# Swapping side chains on a nanobody against an AIG2-like protein

The target is a gamma-glutamylcyclotransferase AIG2-like domain-containing protein from Gammaproteobacteria.

Target sequence: MAGLEGGQILYYAYGSNLHPERLGARIPSSRLLGTAELSGYQLLFHKRGADQSAKCNALFTGDDKHLLLGALFAMDAAEKPILDEIEGAGYVVSEVMVKHQGDEHLAFMYVAEPDYIDESLKPYQWYKEFVYHGARFLAFPERYIGDLIDVAAVDDADSERHARNERVLARMR

Starting nanobody (both chains are numbered sequentially): EVQLVESGGGLVQAGGSLRLSCVASGITGELDFMAWYRQPPGNERDWVATILNDVIVYADSVKGRFTVSRDNAKNTLYLQMNSLEPEDTATYYCWDFDERIWGQGTLVTVSS

Co-folded model of the target and the binder:
């Protein structure tokens, strides 16, 4: 693979941006490099979103039995402020060493601020489906996908938001 | 039905200025998430600038020379282009991220 062009950075997506169709629609410079692993982290649906639903977080546990799976994207550094705005309040950027094809790469990811962790919230069903379909597209192990299926979710009462997200999901199925 | 119409292109001498407009019709919200792109003759479409809410980002090649602004009352996105160079010659397009549509484009030619 050609190396990063000047001005490109590496983004590690582990939640709703796993599928390149989802991310590419809003960050046109993004290019999927493949899957990557991050040891010592757990995927949890407990970050409070602006829509009062749960979003994904990468919780650091330090336990080497915990393995977070994600997608490694190259993207133009100039577009990172747009991605920051999309992610919104309650996330901070963390730089991590992720393993892709046996090699380590420095990438950034979004992690929840402590004040935005809310265990009482559930994700909307469409949000969970973005994560699920991304994981399926990337061929994550069946046990990992099974854990995603088991996450409890709720229907989104905002019919326009539901319809908008269903249209995006239709292109991913 | 949403439509985007670009205007304001034309022929200008190097060092000059132009202001492009992109008028949106048929939208149900504000122009929250939009971009300008350009396609030089015989080349691929290049990103110029993106606006999301109050955040505006620019390609390195245009930083300091181009400014994006928005007038939601007129459903119009603007691109003010100053200190134009021959390399800025292109058809300029606006893009709406929510509607996923392009405008028809407006040609800018910068003569040396």
């Amino acid at each position: 693979m050609a190396g990063l062009e000047g001005g490109q950075i590496l983004y590690y997506a582990y939640g709703s941006n796993l599928h390149p169709e989802r991310l590419g629609a809003r960050i046109p410079s993004s290019r999927l490099l493949g899957t990557a692993e991050l040891s010592g982290y757990q995927l949890l649906f407990h970050k409070r979103g602006a829509d009062q639903s749960a979003k994904c977080n990468a919780l650091f546990t330090g336990d080497d039995k915990h393995l977070l799976l994600g997608a490694l994207f190259a993207m133009d550094a100039a577009e990172k402020p747009i991605l920051d705005e999309i992610e919104g309040a309650g996330y901070v950027v963390s730089e991590v060493m992720v393993k892709h094809q046996g090699d380590e790469h420095l990438a950034f990811m979004y992690v929840a601020e402590p004040d935005y962790i809310d265990e009482s919230l559930k994700p909307y069903q469409w949000y969970k489906e973005f994560v699920y379909h991304g994981a399926r597209f990337l061929a994550f192990p069946e046990r990992y996908i099974g854990d995603l299926i088991d996450v409890a979710a709720v229907d989104d009462a905002d019919s326009e938001r539901h319809a908008r997200n269903e249209r995006v999901l239709a292109r991913m199925r | 039905e949403v439509q985007l119409v670009e205007s304001g292109g034309g022929l200008v001498q190097a060092g000059g200025s132009l202001r492009l407009s992109c008028v949106a019709s048929g939208i149900t919200g504000e122009l929250d998430f939009m971009a300008w792109y350009r396609q030089p003759p015989g080349n691929e479409r290049d990103w110029v600038a993106t606006i999301l809410n109050d955040v505006i980002v620019y390609a390195d090649s245009v930083k300091g020379r181009f400014t994006v602004s928005r007038d939601n009352a007129k459903n119009t996105l603007y691109l003010q282009m100053n200190s134009l160079e021959p390399e800025d010659t292109a058809t300029y397009y606006c893009w709406d991220f929510d509607e996923r549509i392009w405008g028809q484009g407006t040609l800018v030619t910068v003569s040396s």

All structures and binding effects here are model predictions, so experiments might show something different.

## p.Val55Ile/p.Glu99Arg

Problem: Does p.Val55Ile/p.Glu99Arg leave the binder's affinity intact?

Solution: No, predicted affinity drops sharply. In the starting binder, our first reference, CDR2's Val55 rests against target Pro81 and Glu85, while CDR3's Glu99 has no stable partner. The mutant cannot be placed reliably, so contacts cannot explain the loss.

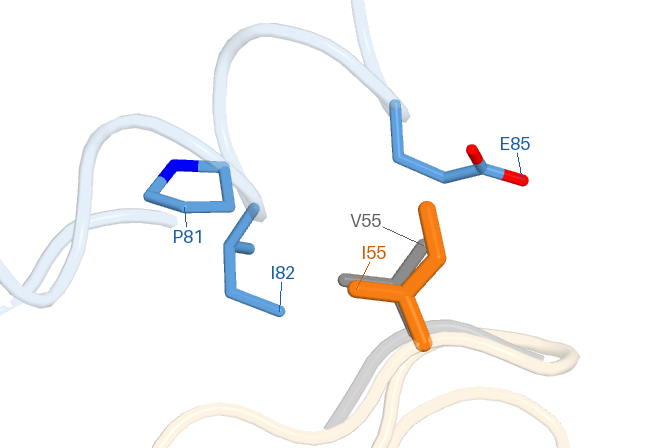
p.Val55Ile on the reference pose near target Pro81, Ile82 and Glu85, with the old side chain gray, the new orange and target residues blue. Throughout, dashed lines are the polar contacts of just the one model drawn; only those that persist from model to model count as bonds in the text.

## p.Phe97Val/p.Glu99Arg

Problem: Would p.Phe97Val/p.Glu99Arg disrupt binding to the target?

Solution: No, it enhances predicted binding and becomes the reference. In CDR3, Val97 keeps phenylalanine's contacts with target Ala25 and Arg26 but gives up Pro28. Arg99 gains a backbone hydrogen bond to target Arg171, despite lying near the similarly charged Arg167.

The binder shifts, its Asp32 forming a salt bridge with target Arg164 and its Asn53 losing a hydrogen bond to target Glu85. Neither swap can take sole credit.

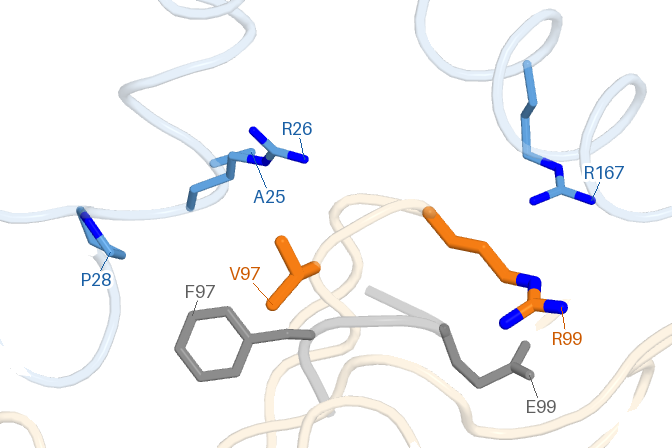
p.Phe97Val/p.Glu99Arg with target Ala25, Arg26, Pro28 and Arg167.

## p.Val55Ile

Problem: Consider p.Val55Ile alone. Does it raise, lower, or preserve binding?

Solution: It lowers predicted binding greatly. Valine touches only target Glu85, and isoleucine adds Pro81 and Ile82. However, binder Arg99 loses its backbone hydrogen bond to target Arg171, so the local gain may carry a cost elsewhere.

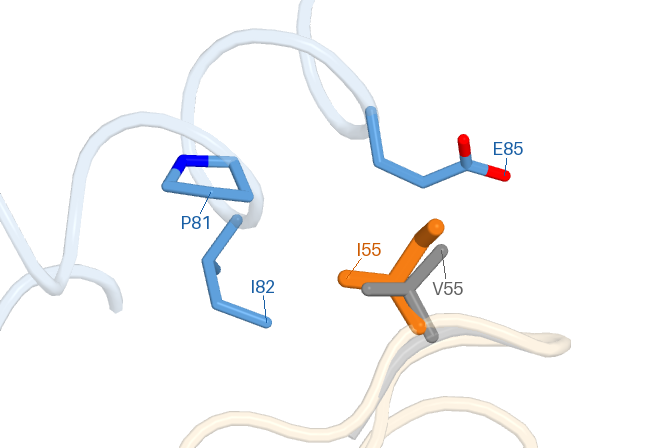
p.Val55Ile in the mutant's pose, with target Pro81, Ile82 and Glu85.

## p.Phe33Ile/p.Leu52Thr

Problem: Briefly, what does p.Phe33Ile/p.Leu52Thr do to binding?

Solution: It severely impairs predicted binding. CDR1's Phe33 lies against target Arg26 and Ile86, and CDR2's Leu52 against target Glu85 and Ile86. Smaller side chains may strip Ile86 of hydrophobic cover, though the mutant yields no dependable structure to check.

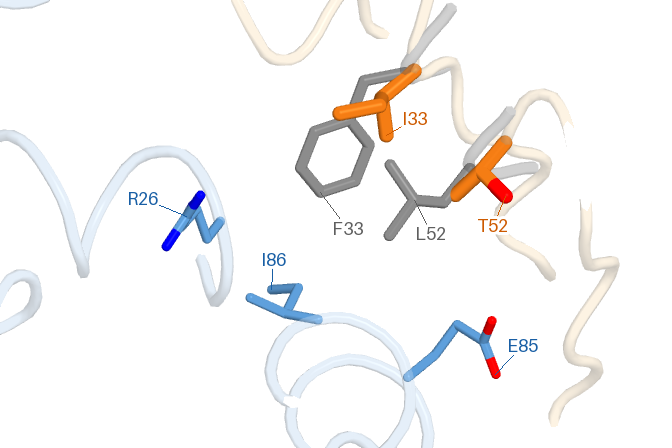
p.Phe33Ile/p.Leu52Thr on the reference pose, with target Arg26, Glu85 and Ile86.

## p.Asp32Tyr

Problem: Imagine a binder differing from the reference only by p.Asp32Tyr. How would its affinity compare?

Solution: Expect lower affinity. CDR1's Asp32 forms a salt bridge with target Arg164, whereas neutral tyrosine only grazes it, and the binder shifts. The lost charge pairing is a likely cause.

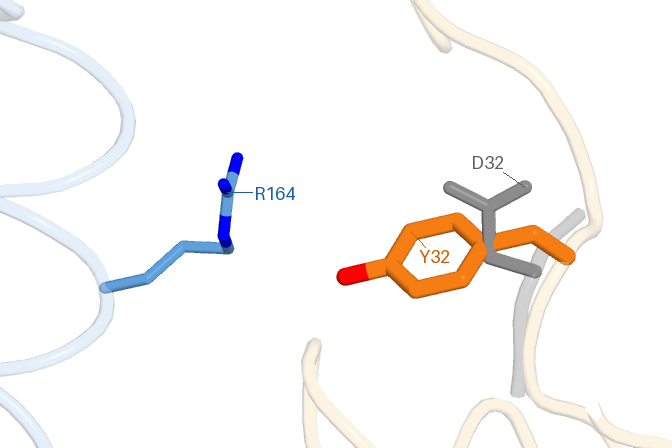
p.Asp32Tyr in the mutant's pose, with target Arg164.

## p.Thr50Tyr/p.Asp98Thr

Problem: Does p.Thr50Tyr/p.Asp98Thr leave affinity intact?

Solution: No, computed affinity falls steeply. CDR2's Thr50 touches target Ile82, and CDR3's Asp98 touches target Val168. With the mutant's placement uncertain, crowding by tyrosine and the loss of an acid beside an arginine-rich target helix are only guesses.

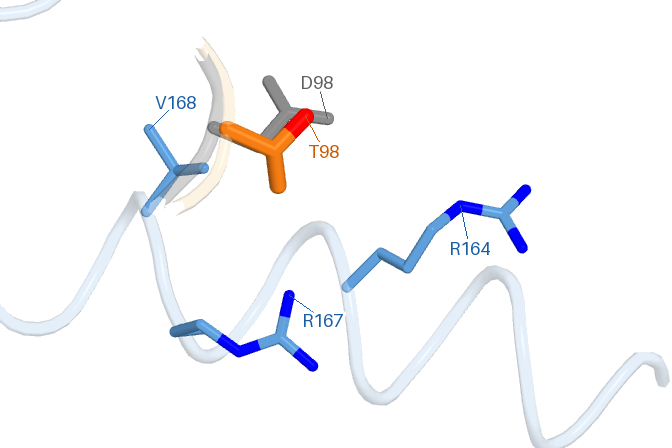
p.Asp98Thr on the reference pose, with target Arg164, Arg167 and Val168.

## p.Asp32Ser/p.Arg100Lys

Problem: Would p.Asp32Ser/p.Arg100Lys disrupt binding?

Solution: Yes, modelled binding is badly disrupted. Serine forfeits the salt bridge to target Arg164. CDR3's Arg100 holds target Glu21 by a salt bridge and a hydrogen bond to its backbone. Lysine keeps the charge but neither link, merely brushing target Ala25, Val168 and Arg171 in a shifted pose. Either lost anchor could matter.

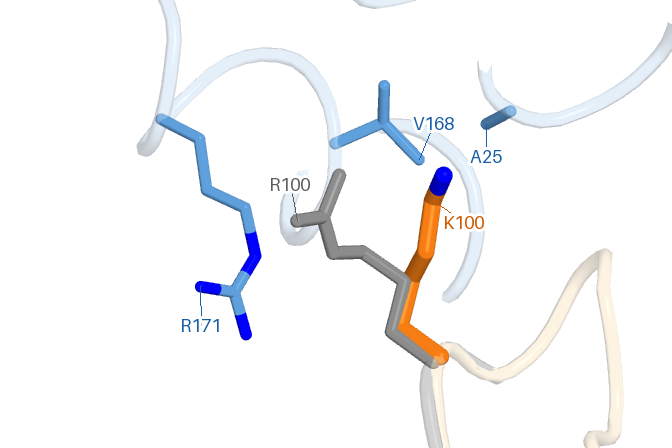
p.Arg100Lys in the mutant's pose, with target Ala25, Val168 and Arg171.

## p.Asp98Glu

Problem: Consider p.Asp98Glu. Does it raise, lower, or preserve binding?

Solution: It raises predicted binding, and this mutant becomes the reference. Where Asp98 touched target Val168, Glu98 lies against target Arg164 and takes over the salt bridge from binder Asp32. The extra methylene plausibly brings the acid within comfortable reach of that arginine.

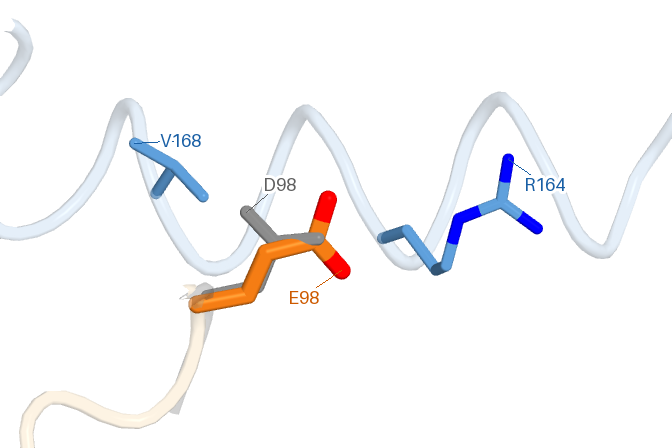
p.Asp98Glu with target Arg164 and Val168.

## p.Phe33Trp/p.Arg99Tyr

Problem: In short, how does p.Phe33Trp/p.Arg99Tyr affect binding?

Solution: It strongly impairs predicted binding. Binder Phe33 has no lasting contact in this reference, while Trp33 reaches target Arg26 and Ile86. Tyr99 replaces a like-charge encounter with packing against target Arg167. Binder Thr50 loses target Ile82, but the contacts otherwise look favorable and hardly explain the drop.

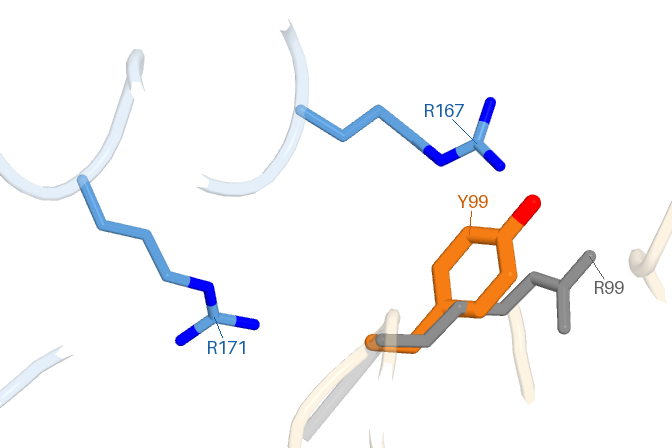
p.Arg99Tyr with target Arg167 and Arg171.

## p.Val55Ile on the Glu98 background

Problem: Imagine changing the current reference only by p.Val55Ile. How would affinity compare?

Solution: Predicted affinity is far lower. Valine and isoleucine both touch just target Glu85, so the contacts offer no explanation.

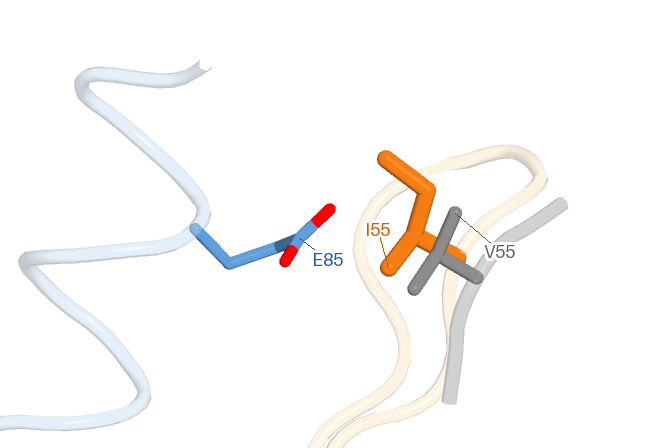
p.Val55Ile with target Glu85.

## p.Arg99Glu/p.Arg100Gln

Problem: Does p.Arg99Glu/p.Arg100Gln leave affinity intact?

Solution: Yes, predicted affinity is about the same, and the reference stays. Glu99 removes a positive charge near target Arg167 but finds no partner. Gln100 trades the salt bridge with target Glu21 for a hydrogen bond, still holds that residue's backbone and Ala25, and leaves Arg171. Reduced repulsion may offset lost attraction.

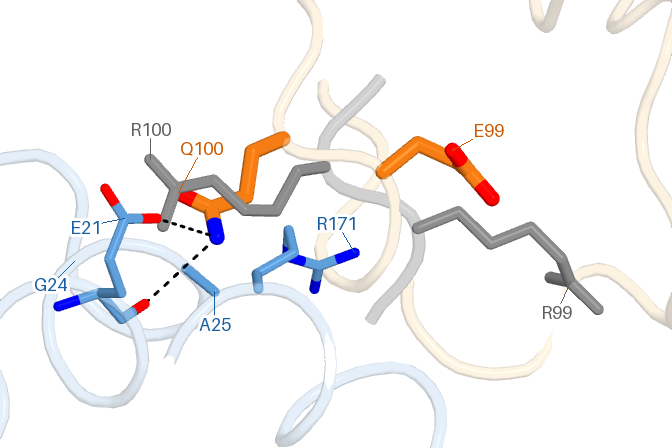
p.Arg99Glu/p.Arg100Gln with target Glu21, Gly24, Ala25 and Arg171.

## p.Val55Ile/p.Arg100Trp

Problem: Would p.Val55Ile/p.Arg100Trp disrupt binding?

Solution: No, it enhances modelled binding, and both swaps enter the reference. Trp100 gives up arginine's links to target Glu21, lies against Ala25, Val168 and Arg171 without charge repulsion, and makes a backbone hydrogen bond to Arg167. Ile55 extends from target Glu85 to Pro81 and Ile82. As the pose shifts, binder Phe33 and Leu52 also reach Ile82, while framework Tyr37 releases target Pro28 and Glu79.

Because p.Val55Ile alone hurt this same background, tryptophan probably either outweighs its cost or allows a pose that suits it.

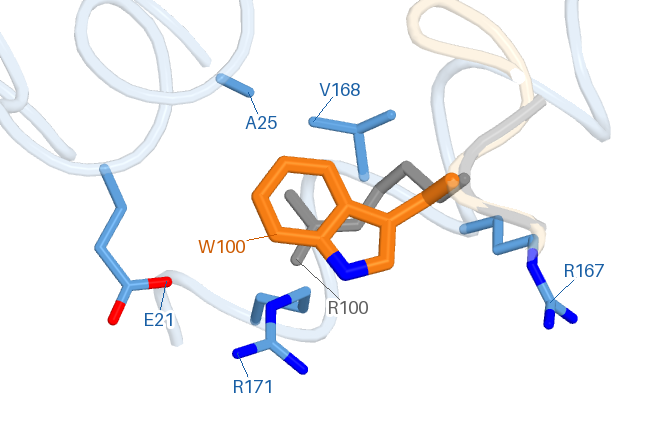
p.Arg100Trp in the mutant's pose, with target Glu21, Ala25, Arg167, Val168 and Arg171.

## p.Val57Met

Problem: Consider p.Val57Met. Does it raise, lower, or preserve binding?

Solution: It lowers predicted binding. CDR2's Val57 sits against target Ile82. Methionine keeps that contact and adds Glu79, but binder Leu52 loses target Ile86, suggesting that the longer chain unsettles nearby packing.

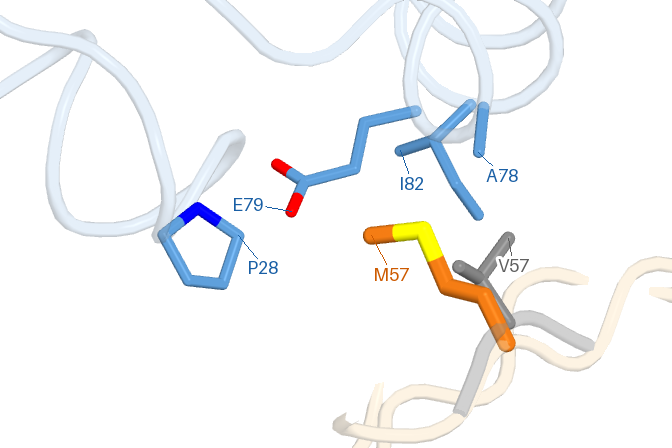
p.Val57Met with target Pro28, Ala78, Glu79 and Ile82.

## p.Leu52Tyr/p.Val57Leu

Problem: Briefly, what does p.Leu52Tyr/p.Val57Leu mean for binding?

Solution: It impairs computed binding. Tyr52 meets the same target residues as leucine: Ile82, Glu85 and Ile86. Leu57, like methionine, keeps target Ile82 and adds Glu79. A greasy group may be unwelcome beside that acid, although either swap could be responsible.

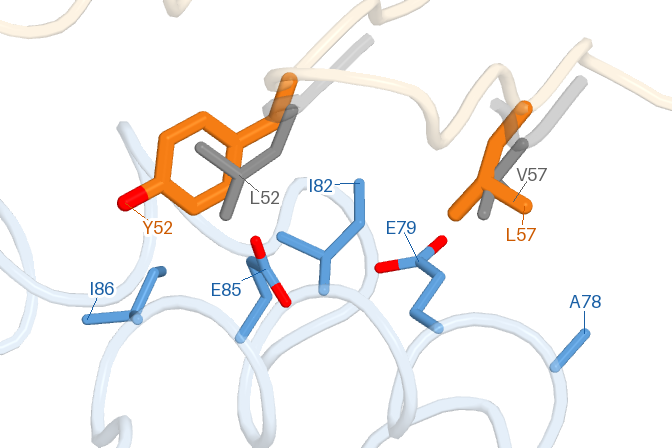
p.Leu52Tyr/p.Val57Leu with target Glu79, Ile82, Glu85 and Ile86.

## p.Thr50Tyr/p.Ile55Tyr

Problem: Imagine the reference altered only by p.Thr50Tyr/p.Ile55Tyr. How would its affinity compare?

Solution: Expected affinity is lower. Thr50 skims target Pro28 and Ile82, whereas Tyr50 presses against target Ala25, Arg26 and Pro28 and hydrogen-bonds to Ala25's backbone. Tyr55 retains target Pro81 and Glu85 but loses Ile82. That hydrophobic loss may outweigh the gains, though the swaps are not tested separately.

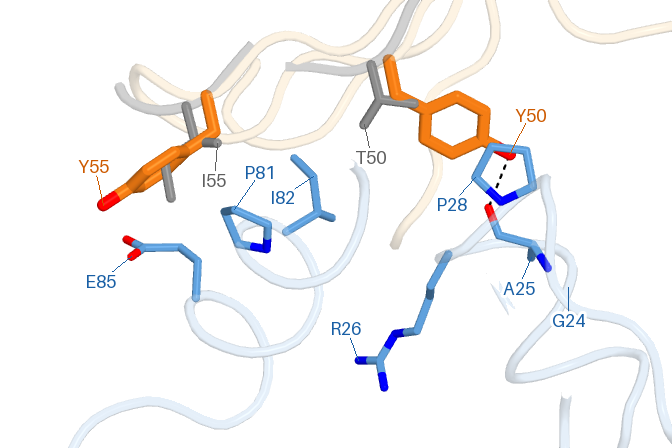
p.Thr50Tyr/p.Ile55Tyr with target Ala25, Arg26, Pro28, Pro81, Ile82 and Glu85.

## p.Trp100Gln

Problem: Does p.Trp100Gln leave affinity intact?

Solution: No, predicted affinity plunges. Glutamine still touches target Val168 and hydrogen-bonds to Arg171, but loses Ala25 and the backbone bond to Arg167. It was tolerated in an earlier mutant where it reached target Glu21, but this pose seems to depend on tryptophan's broad ring.

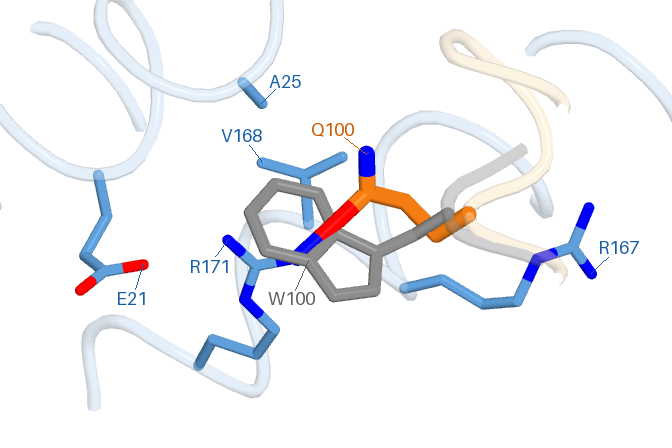
p.Trp100Gln with target Glu21, Ala25, Arg167, Val168 and Arg171.

## What this target wants

The best design carries p.Val55Ile/p.Phe97Val/p.Asp98Glu/p.Glu99Arg/p.Arg100Trp. It is predicted to bind far better than the start, with a confidently modelled interface.

Final sequence: EVQLVESGGGLVQAGGSLRLSCVASGITGELDFMAWYRQPPGNERDWVATILNDIIVYADSVKGRFTVSRDNAKNTLYLQMNSLEPEDTATYYCWDVERWIWGQGTLVTVSS

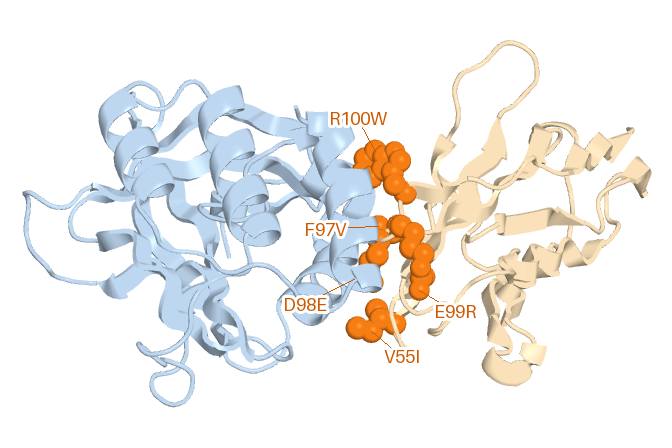
The final complex, with the target pale blue, the binder pale orange and the changed side chains as orange spheres.

The predictions favor hydrophobic cover over the target helix bearing Pro81, Ile82, Glu85 and Ile86. Binder Phe33 and the aliphatic Leu52, Ile55 and Val57 supply it, while Asn53 hydrogen-bonds to target Glu85. Nearby, the binder's small Val97 meets target Arg26, and framework Trp47 meets target Pro28.

Along the target's arginine-rich helix, they favor a large aromatic at binder position 100, spanning from target Val168 and Arg171 to Ala25. Binder Arg99 ends up in a salt bridge with target Glu160. Glutamate beats aspartate at binder position 98, although its bridge to target Arg164 is not among the final contacts.

The predictions argue against lengthening binder position 57, shrinking Trp100, or removing a salt bridge without a replacement. Every mutant that resized positions 33 or 52 or placed tyrosine at 50 also lost ground, though always with a second swap. Isoleucine at 55 is favored only alongside Trp100, so even a conservative swap needs judging in its own background.